A surface that mixes greasy side chains with charged ones poses a chemical problem: a binder must cover the nonpolar parts without depriving the charges of water or a partner. The largely helical site considered here, on a glycosyltransferase family 4 protein from Actinomycetes, is such a surface.

Target sequence: MILTVARLAPQKGLDTLLDASRRWARRTSVPRVAVAGEGPLRAELQERVDAERLPVRLVGHRDDIADLMAAADVFVLPSLWEGPSLVMMEAMRAALPAVATRVGGIPERYANASLLVPPRDAGALATRGGPGPGRRSDFANRLRAAAAMKAVTLPTESDAVAQLEALYAELATDRGFPPRQSTV

Starting minibinder, 67 residues: SYEEMLSAYREFKRNLEKLGLPVPSEEDFAQMYDIALDMNMGRHKPGYEKAVKRARKLMKRVLERKR

Computed backbone of the complex, before any changes:
């Protein structure tokens, strides 16, 4: 099972995940893709999943994210931008192989503990995010070990502030903060 | 301790100001900080997800007051 946990918002790049899922749908062994979360894009994403017959299930808000991560084979985070990313910390603590986009704070924090792909690159995401033959191979075990080692180095008490910052920034952005500014 | 919380608040405030985000009051941050101490229990422990939910609820209320 491929797992994404994210608010269903444009920042999370879920269109790229659906594009990658179209490629996975053509494989002999089609992976299951679960997307946990809610947000403004839910109806739009569901409509696309149905129309394109994607192997994706939008499972809504979940209280059992730790159990979902324990059951998953790979975590995918296709965001267009990120801060510290609490969900990546959760994936590392679950020793879950992860594929994330090379954006914001992700490369500095997780380059040695995950696979990184360019943002908006569905081909790269499909290649790295899909379990191939031998997903229980030495490569998958090395990624699990790398995630577990990263989890040991993740903050305890002194980085509780960083955890609050990441969560607060995510919520503020979802609610339109800072106020929209012209980019040109 | 209270001094530790105040030091954390100043760091939190400074970082939010760099991002142009609304800054919670010291009182609201103190509640967030108490929840963050629960988050130090580790992410695979049963209490972590509950602490994150409590923090999200509080932060949503704070952000609504800033609209």
């Amino acid at each position: 099972m491929i797992l994404t946990v994210a608010r269903l918002a444009p920042q999370k790049g879920l269109d790229t995940l659906l594009d990658a899922s179209r490629r996975w749908a053509r494989r002999t062994s089609v992976p299951r893709v679960a997307v946990a979360g809610e947000g403004p894009l839910r109806a739009e994403l569901q409509e696309r999943v149905d129309a394109e017959r994607l192997p994706v299930r939008l499972v809504g808000h979940r209280d059992d994210i730790a159990d979902l991560m324990a059951a998953a084979d790979v975590f995918v985070l296709p965001s267009l931008w990120e801060g510290p990313s609490l969900v990546m910390m959760e994936a590392m603590r679950a020793a879950l192989p992860a594929v994330a986009t090379r954006v914001g704070g992700i490369p500095e924090r997780y380059a040695n503990a995950s696979l990184l792909v360019p943002p908006r690159d569905a081909g790269a995401l499909a290649t790295r995010g899909g379990p191939g033959p031998g997903r229980r191979s030495d490569f998958a075990n090395r990624l699990r070990a790398a995630a577990a080692m990263k989890a040991v180095t993740l903050p305890t008490e002194s980085d509780a502030v960083a955890q609050l910052e990441a969560l607060y920034a995510e919520l503020a952005t979802d609610r339109g903060f800072p106020p929209r500014q012209s980019t040109v | 301790s209270y001094e530790e919380m105040l030091s954390a608040y100043r760091e939190f405030k400074r970082n939010l100001e760099k991002l142009g985000l609304p800054v919670p009051s010291e009182e609201d941050f103190a509640q967030m900080y108490d929840i963050a101490l629960d988050m130090n229990m580790g992410r695979h422990k049963p209490g972590y997800e509950k602490a994150v939910k409590r923090a999200r609820k509080l932060m949503k209320r704070v952000l609504e007051r800033k609209r």

All structures and binding outcomes here are computed predictions, not measurements. Each mutant of the binder is compared with the parent sequence, meaning the best design up to that point.

## Mutant 1: L63D

Does L63D, in helix 3, make a better or a worse binder?

Result: A worse binder, by prediction. Neither the start nor the mutant can be placed reliably on the target, so contacts cannot explain the difference. Aspartate is charged and forms helices less readily than leucine, and either property could matter. L63 stays.

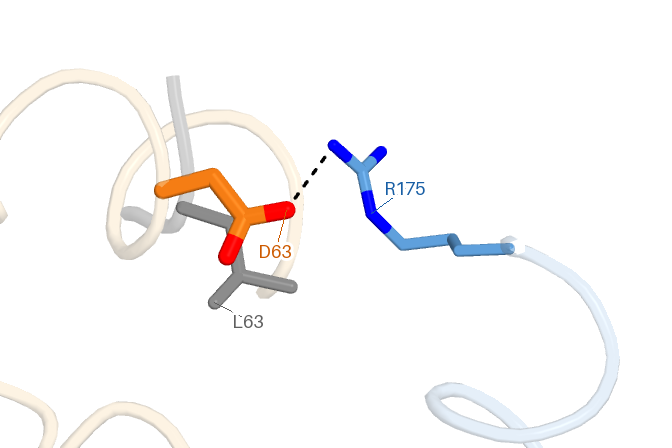
L63D near target R175, with the old binder overlaid on the new pose, the old side chain gray, the new one orange and the target's residue blue. The close-ups each come from a single predicted structure, whose polar contacts are dashed; a bond that most other predictions lack is treated as absent in the text.

## Mutant 2: E4T

How does predicted affinity respond to E4T, in helix 1?

Result: It rises. The binder now adopts a well-defined position, with T4 resting against target L86 and E157 and hydrogen bonding to target E90. A glutamate would plausibly be repelled by these acidic neighbors, whereas threonine offers a hydroxyl to the acid and a methyl to the leucine. E4T enters the parent sequence.

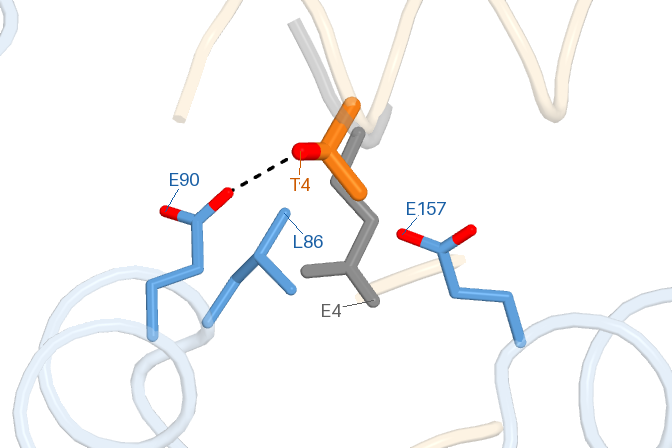
E4T with target L86, E90 and E157, the old binder overlaid on the new pose.

## Mutant 3: N15E/Y33W/R67K

How does N15E/Y33W/R67K fare against the parent sequence?

Result: It is predicted to fare worse. In helix 1, N15E replaces a hydrogen bond to target E165 with a close approach of negative charges. In helix 2, W33 keeps the tyrosine's contact with target A160 but leaves target L86 for E157 and V161. At the tail, K67 still touches target F177 but gives up the hydrogen bond to the backbone of target R175, while also escaping that residue's like charge.

Binder S1 and E3 lose their hydrogen bonds to target E90 and H61 too. No single mutation can be blamed, and none is kept.

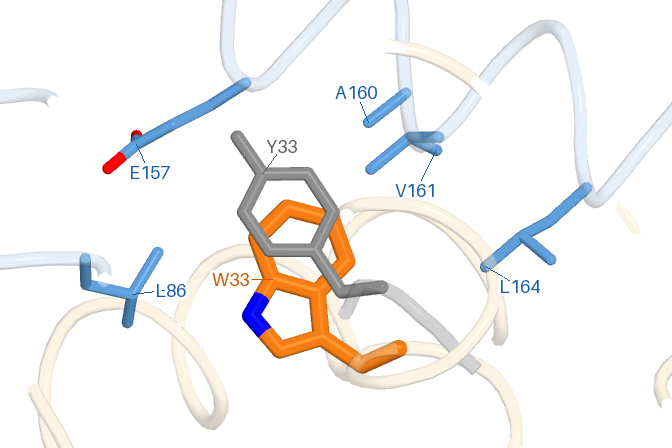
Y33W with target L86, E157, A160, V161 and L164.

## Mutant 4: A36G

Is the binder improved by A36G, in helix 2?

Result: It appears not; predicted binding worsens. The alanine methyl lies against target A160 and L164, which glycine only grazes. Binder T4, E11 and F29 also lose their packing with target L86, V161 and L164, respectively. Removing the methyl probably leaves a gap and loosens the helix. The mutant is set aside.

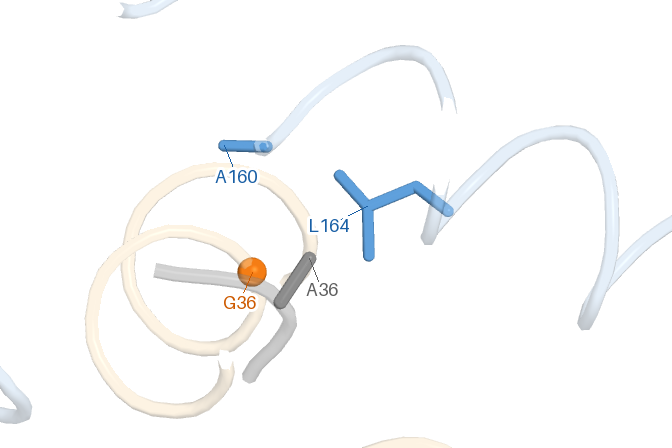
A36G opposite target A160 and L164.

## Mutant 5: N40A

Would you expect a better or a worse binder from N40A, in helix 2?

Result: A better one, as computed. N40 touches target P155 and hydrogen bonds to target Q163, while alanine keeps only the proline contact. The contacts alone do not explain the gain. Alanine's strong preference for helices may outweigh a hydrogen bond that must compete with water. N40A is carried forward.

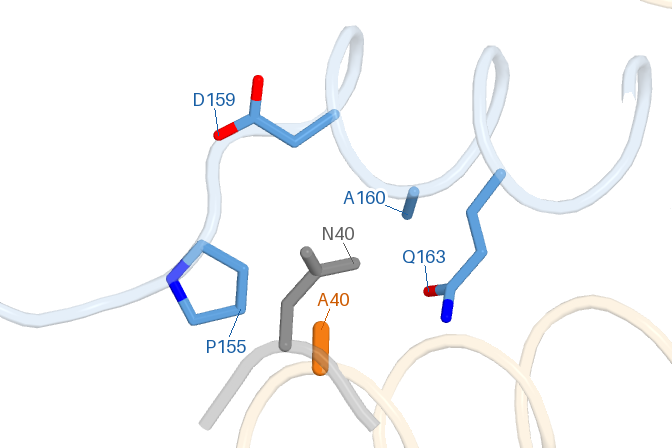
N40A with target P155, D159, A160 and Q163.

## Mutant 6: M41F

What happens to predicted affinity with M41F, in helix 2?

Result: It falls. Phenylalanine retains methionine's contacts with target P84, R109 and P155 and adds target M89 and L154. Farther away, binder T4 gains target E157, but binder E3 loses target H61 and D63, and the backbone of binder A8 no longer hydrogen bonds to target E157. The rigid ring may fit only by shifting the binder, whereas methionine can bend. M41 stays.

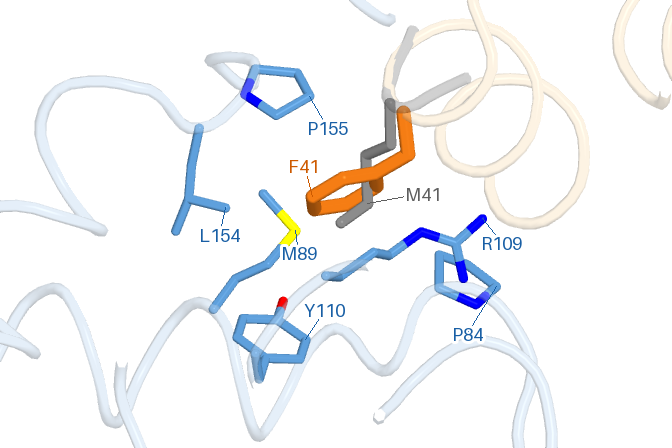
M41F among target P84, M89, R109, L154 and P155.

## Mutant 7: T4E/A40G/K66R

How does T4E/A40G/K66R compare with the parent sequence?

Result: It fares far worse in the prediction. In the parent, T4 engages target L86 and E90, A40 meets target P155, and K66 in helix 3 brushes target F177. The mutant has no dependable bound arrangement. Undoing the helpful E4T is a natural suspect, though glycine could also weaken helix 2, and the effects cannot be separated. All are discarded.

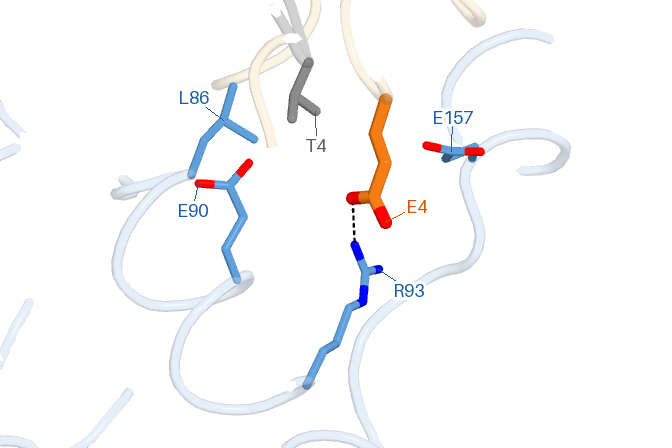
T4E with target L86, E90, R93 and E157.

## Mutant 8: R56L

Does R56L, in helix 3, improve the binder?

Result: Apparently not; modelled binding weakens. Arginine lies along target L167 and L171 while forming a salt bridge with target E170. Leucine merely skims L171. Binder L21 and M59 also lose target A172 and L171, respectively, although binder K66 gains target F177. Arginine seems to suit this mixed patch because it combines a long hydrocarbon stem with a positive tip. R56 stays.

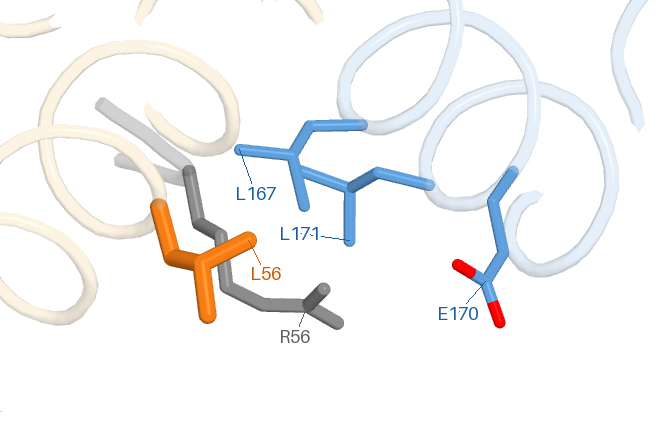
R56L beside target L167, E170 and L171.

## Mutant 9: F29R/L37W/K45Q

Is F29R/L37W/K45Q a better or a worse binder than its parent?

Result: A worse one, by prediction. In helix 2, F29R gives up packing on target L164, while W37 keeps leucine's contacts with target P84, L86 and M89 and spreads onto target P155, T156, E157 and A160. In the following loop, K45Q still touches target E108 but forfeits the salt bridge. Binder T4 moves from target L86 and E90 to E157.

Lost packing, lost charge pairing and added bulk could each contribute. The parent sequence is unchanged.

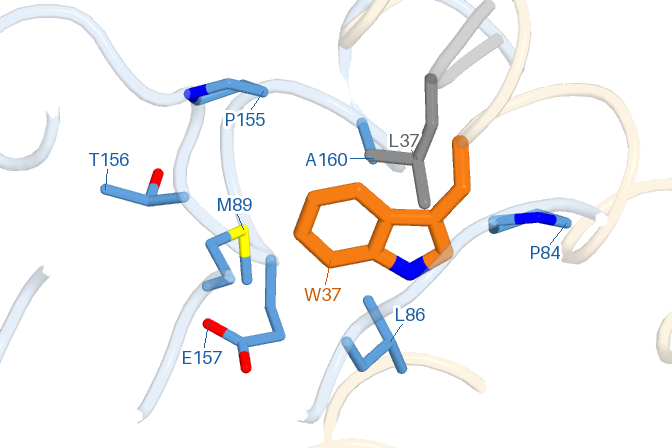
L37W among target P84, L86, M89, P155, E157 and A160.

## Mutant 10: E11D/M32L/A40K

How does E11D/M32L/A40K change predicted affinity?

Result: It falls sharply. In the parent, E11 of helix 1 touches target V161 near the like charge of target E165, M32 of helix 2 covers target L164 and Y168, and A40 meets target P155. The mutant cannot be positioned with confidence. The shorter-reaching residues at 11 and 32 may miss their partners, or lysine may crowd position 40, but the cause is unresolved. None is kept.

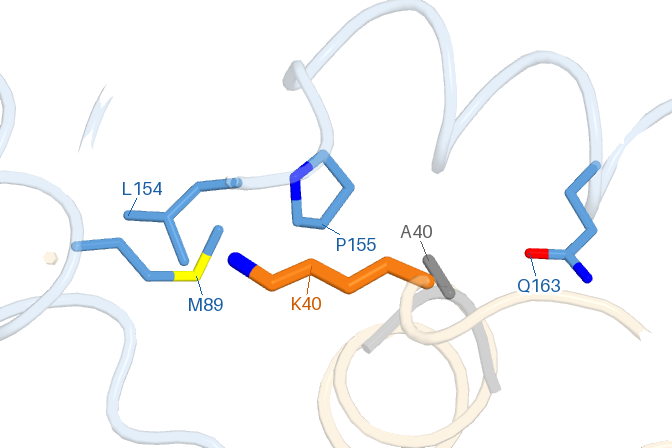
A40K with target M89, L154, P155 and Q163, the mutant overlaid on the parent's pose.

## Mutant 11: S1R

How does the binder fare with S1R at its N-terminus?

Result: Far worse, as modelled. Serine nestles against target I65 and hydrogen bonds to target E90 through both backbone and side chain. With arginine, no reliable complex emerges. A positive charge near a glutamate might look attractive, but this spot probably depends on serine's small size and close hydrogen bonding. S1 stays.

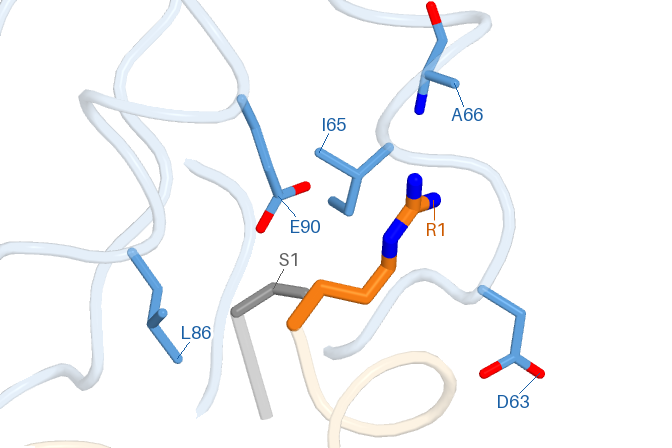
S1R with target D63, I65, A66, L86 and E90.

## Mutant 12: L37F

Is L37F, in helix 2, an improvement?

Result: It appears not; predicted binding worsens. The ring keeps target L86 and M89 and reaches target E157 and A160, but leaves target P84. Binder A36 and M41 gain packing, yet binder S1 loses its side-chain hydrogen bond to target E90. Binder E3 loses its bond to target H61 and ends up near the like charge of target D63. As with M41F, extra bulk seems to disturb the N-terminus. L37 stays.

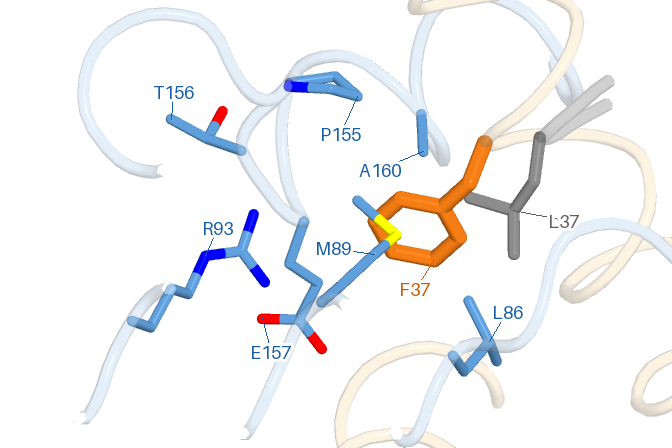
L37F with target L86, M89, E157 and A160.

## Mutant 13: Y33F

Does Y33F, in helix 2, give a better or a worse binder?

Result: A better binder, by prediction. Without its hydroxyl, the ring keeps target A160 and exchanges target L164 for E157. Binder A36 and L37 now settle against target A160, and binder T4 against target E157, although binder A8 loses its hold on that glutamate. A wholly nonpolar ring plausibly lets helix 2 sit more snugly. Y33F joins the parent sequence.

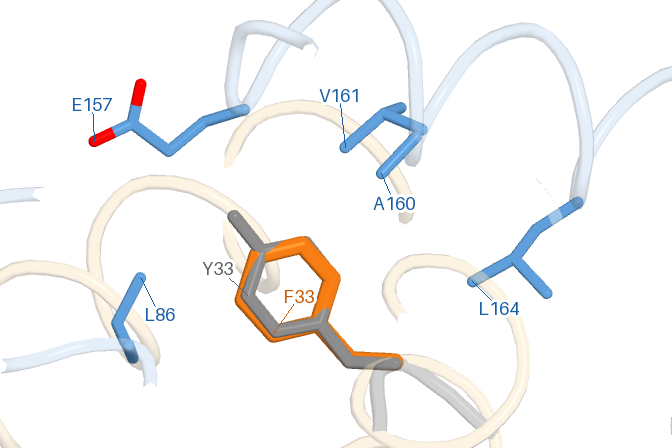
Y33F with target L86, E157, A160, V161 and L164.

## Mutant 14: L37H

What does L37H do to predicted affinity?

Result: It falls steeply. Leucine touches target P84, M89 and A160, whereas histidine touches target L86 and M89. Binder T4 loses target L86, and binder F33 loses target A160. Burying a polar ring among nonpolar residues is probably costly, which would explain a larger setback than with phenylalanine. Leucine is retained.

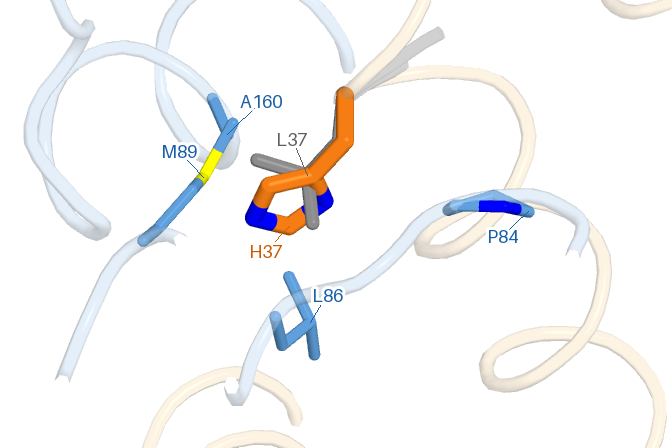
L37H among target P84, L86, M89 and A160.

## Mutant 15: A36G/G42Y/A51I

How does A36G/G42Y/A51I fare against the parent sequence?

Result: It is predicted to fare better. At the end of helix 2, where G42 has no lasting contact, tyrosine lies against target E108 and R109 and hydrogen bonds to E108. G36 again only grazes target A160 and L164, and position 51 in helix 3 has no steady target contact before or after. Binder L37 gains target L86, binder A40 gains target D159, and binder Y48 hydrogen bonds to target Q163.

Since A36G alone hurts an earlier parent, the other mutations may be compensating, but neither is tested separately. All three are carried forward.

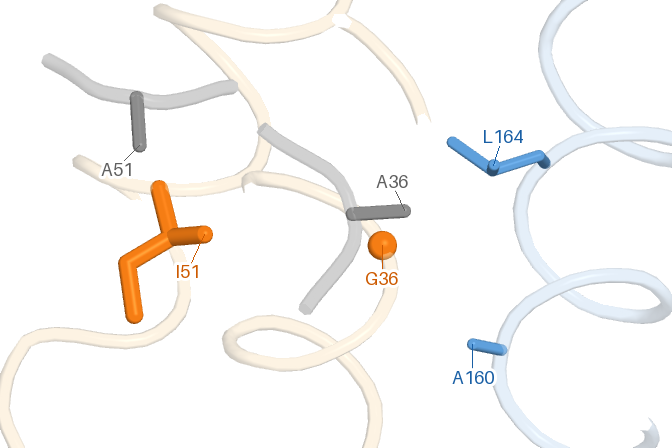
A36G and A51I, with target A160 and L164.

## Mutant 16: A40N

Is the binder improved by A40N, in helix 2?

Result: It appears not; computed binding worsens. Asparagine keeps target P155 and regains its hydrogen bond to target Q163, but drops target D159. Binder E11 loses a hydrogen bond to target S158, and binder L37 loses target L86. In agreement with N40A, a small helix-forming residue seems worth more here than the polar bond. A40 stays.

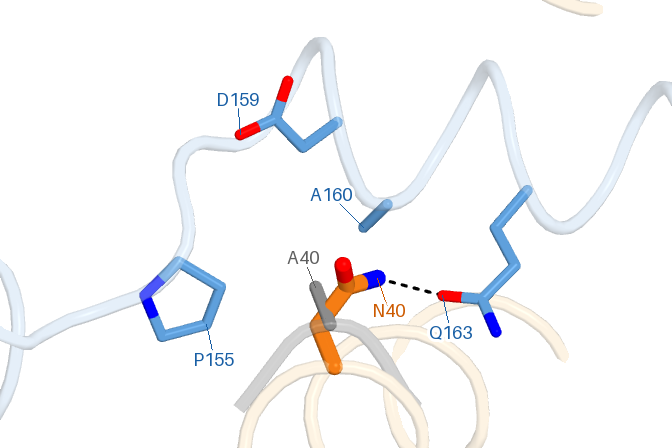
A40N with target P155, D159, A160 and Q163.

## What this target wants

The best design is mutant 15, which carries E4T/Y33F/A36G/N40A/G42Y/A51I relative to the start. It has a confidently modelled interface and is predicted to bind far better than the starting design.

Final sequence: SYETMLSAYREFKRNLEKLGLPVPSEEDFAQMFDIGLDMAMYRHKPGYEKIVKRARKLMKRVLERKR

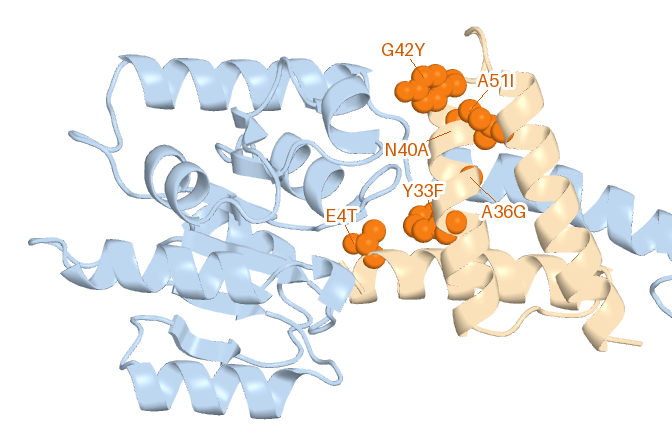
The final complex, with the target pale blue, the binder pale orange and side chains that differ from the start as orange spheres.

At the binder's N-terminus, the predictions favor small hydroxyl residues, S1 and T4, that hydrogen bond to target E90. Along helix 2 they favor fitted nonpolar side chains: phenylalanine at 33, leucine at 37, alanine at 40 and flexible methionine at 41, together covering target P84, L86, M89, P155 and A160. Binder F12, M32, M59 and L63 extend the nonpolar cover around target Y168, although their separate contributions are less certain.

Where the target is charged, the predictions favor residues that both pack and make a polar bond. Binder R56 does this at target E170, and binder Y42, supported only as part of a combination, does it at target E108.

The changes to avoid are acids at binder positions 4 and 63, arginine at 1, leucine at 56, asparagine at 40, glycine at 36 on its own, and rings at 37 or 41, especially histidine at 37. Added local contact is not enough: the predictions favor side chains that fit their own patch while leaving the rest of the interface seated.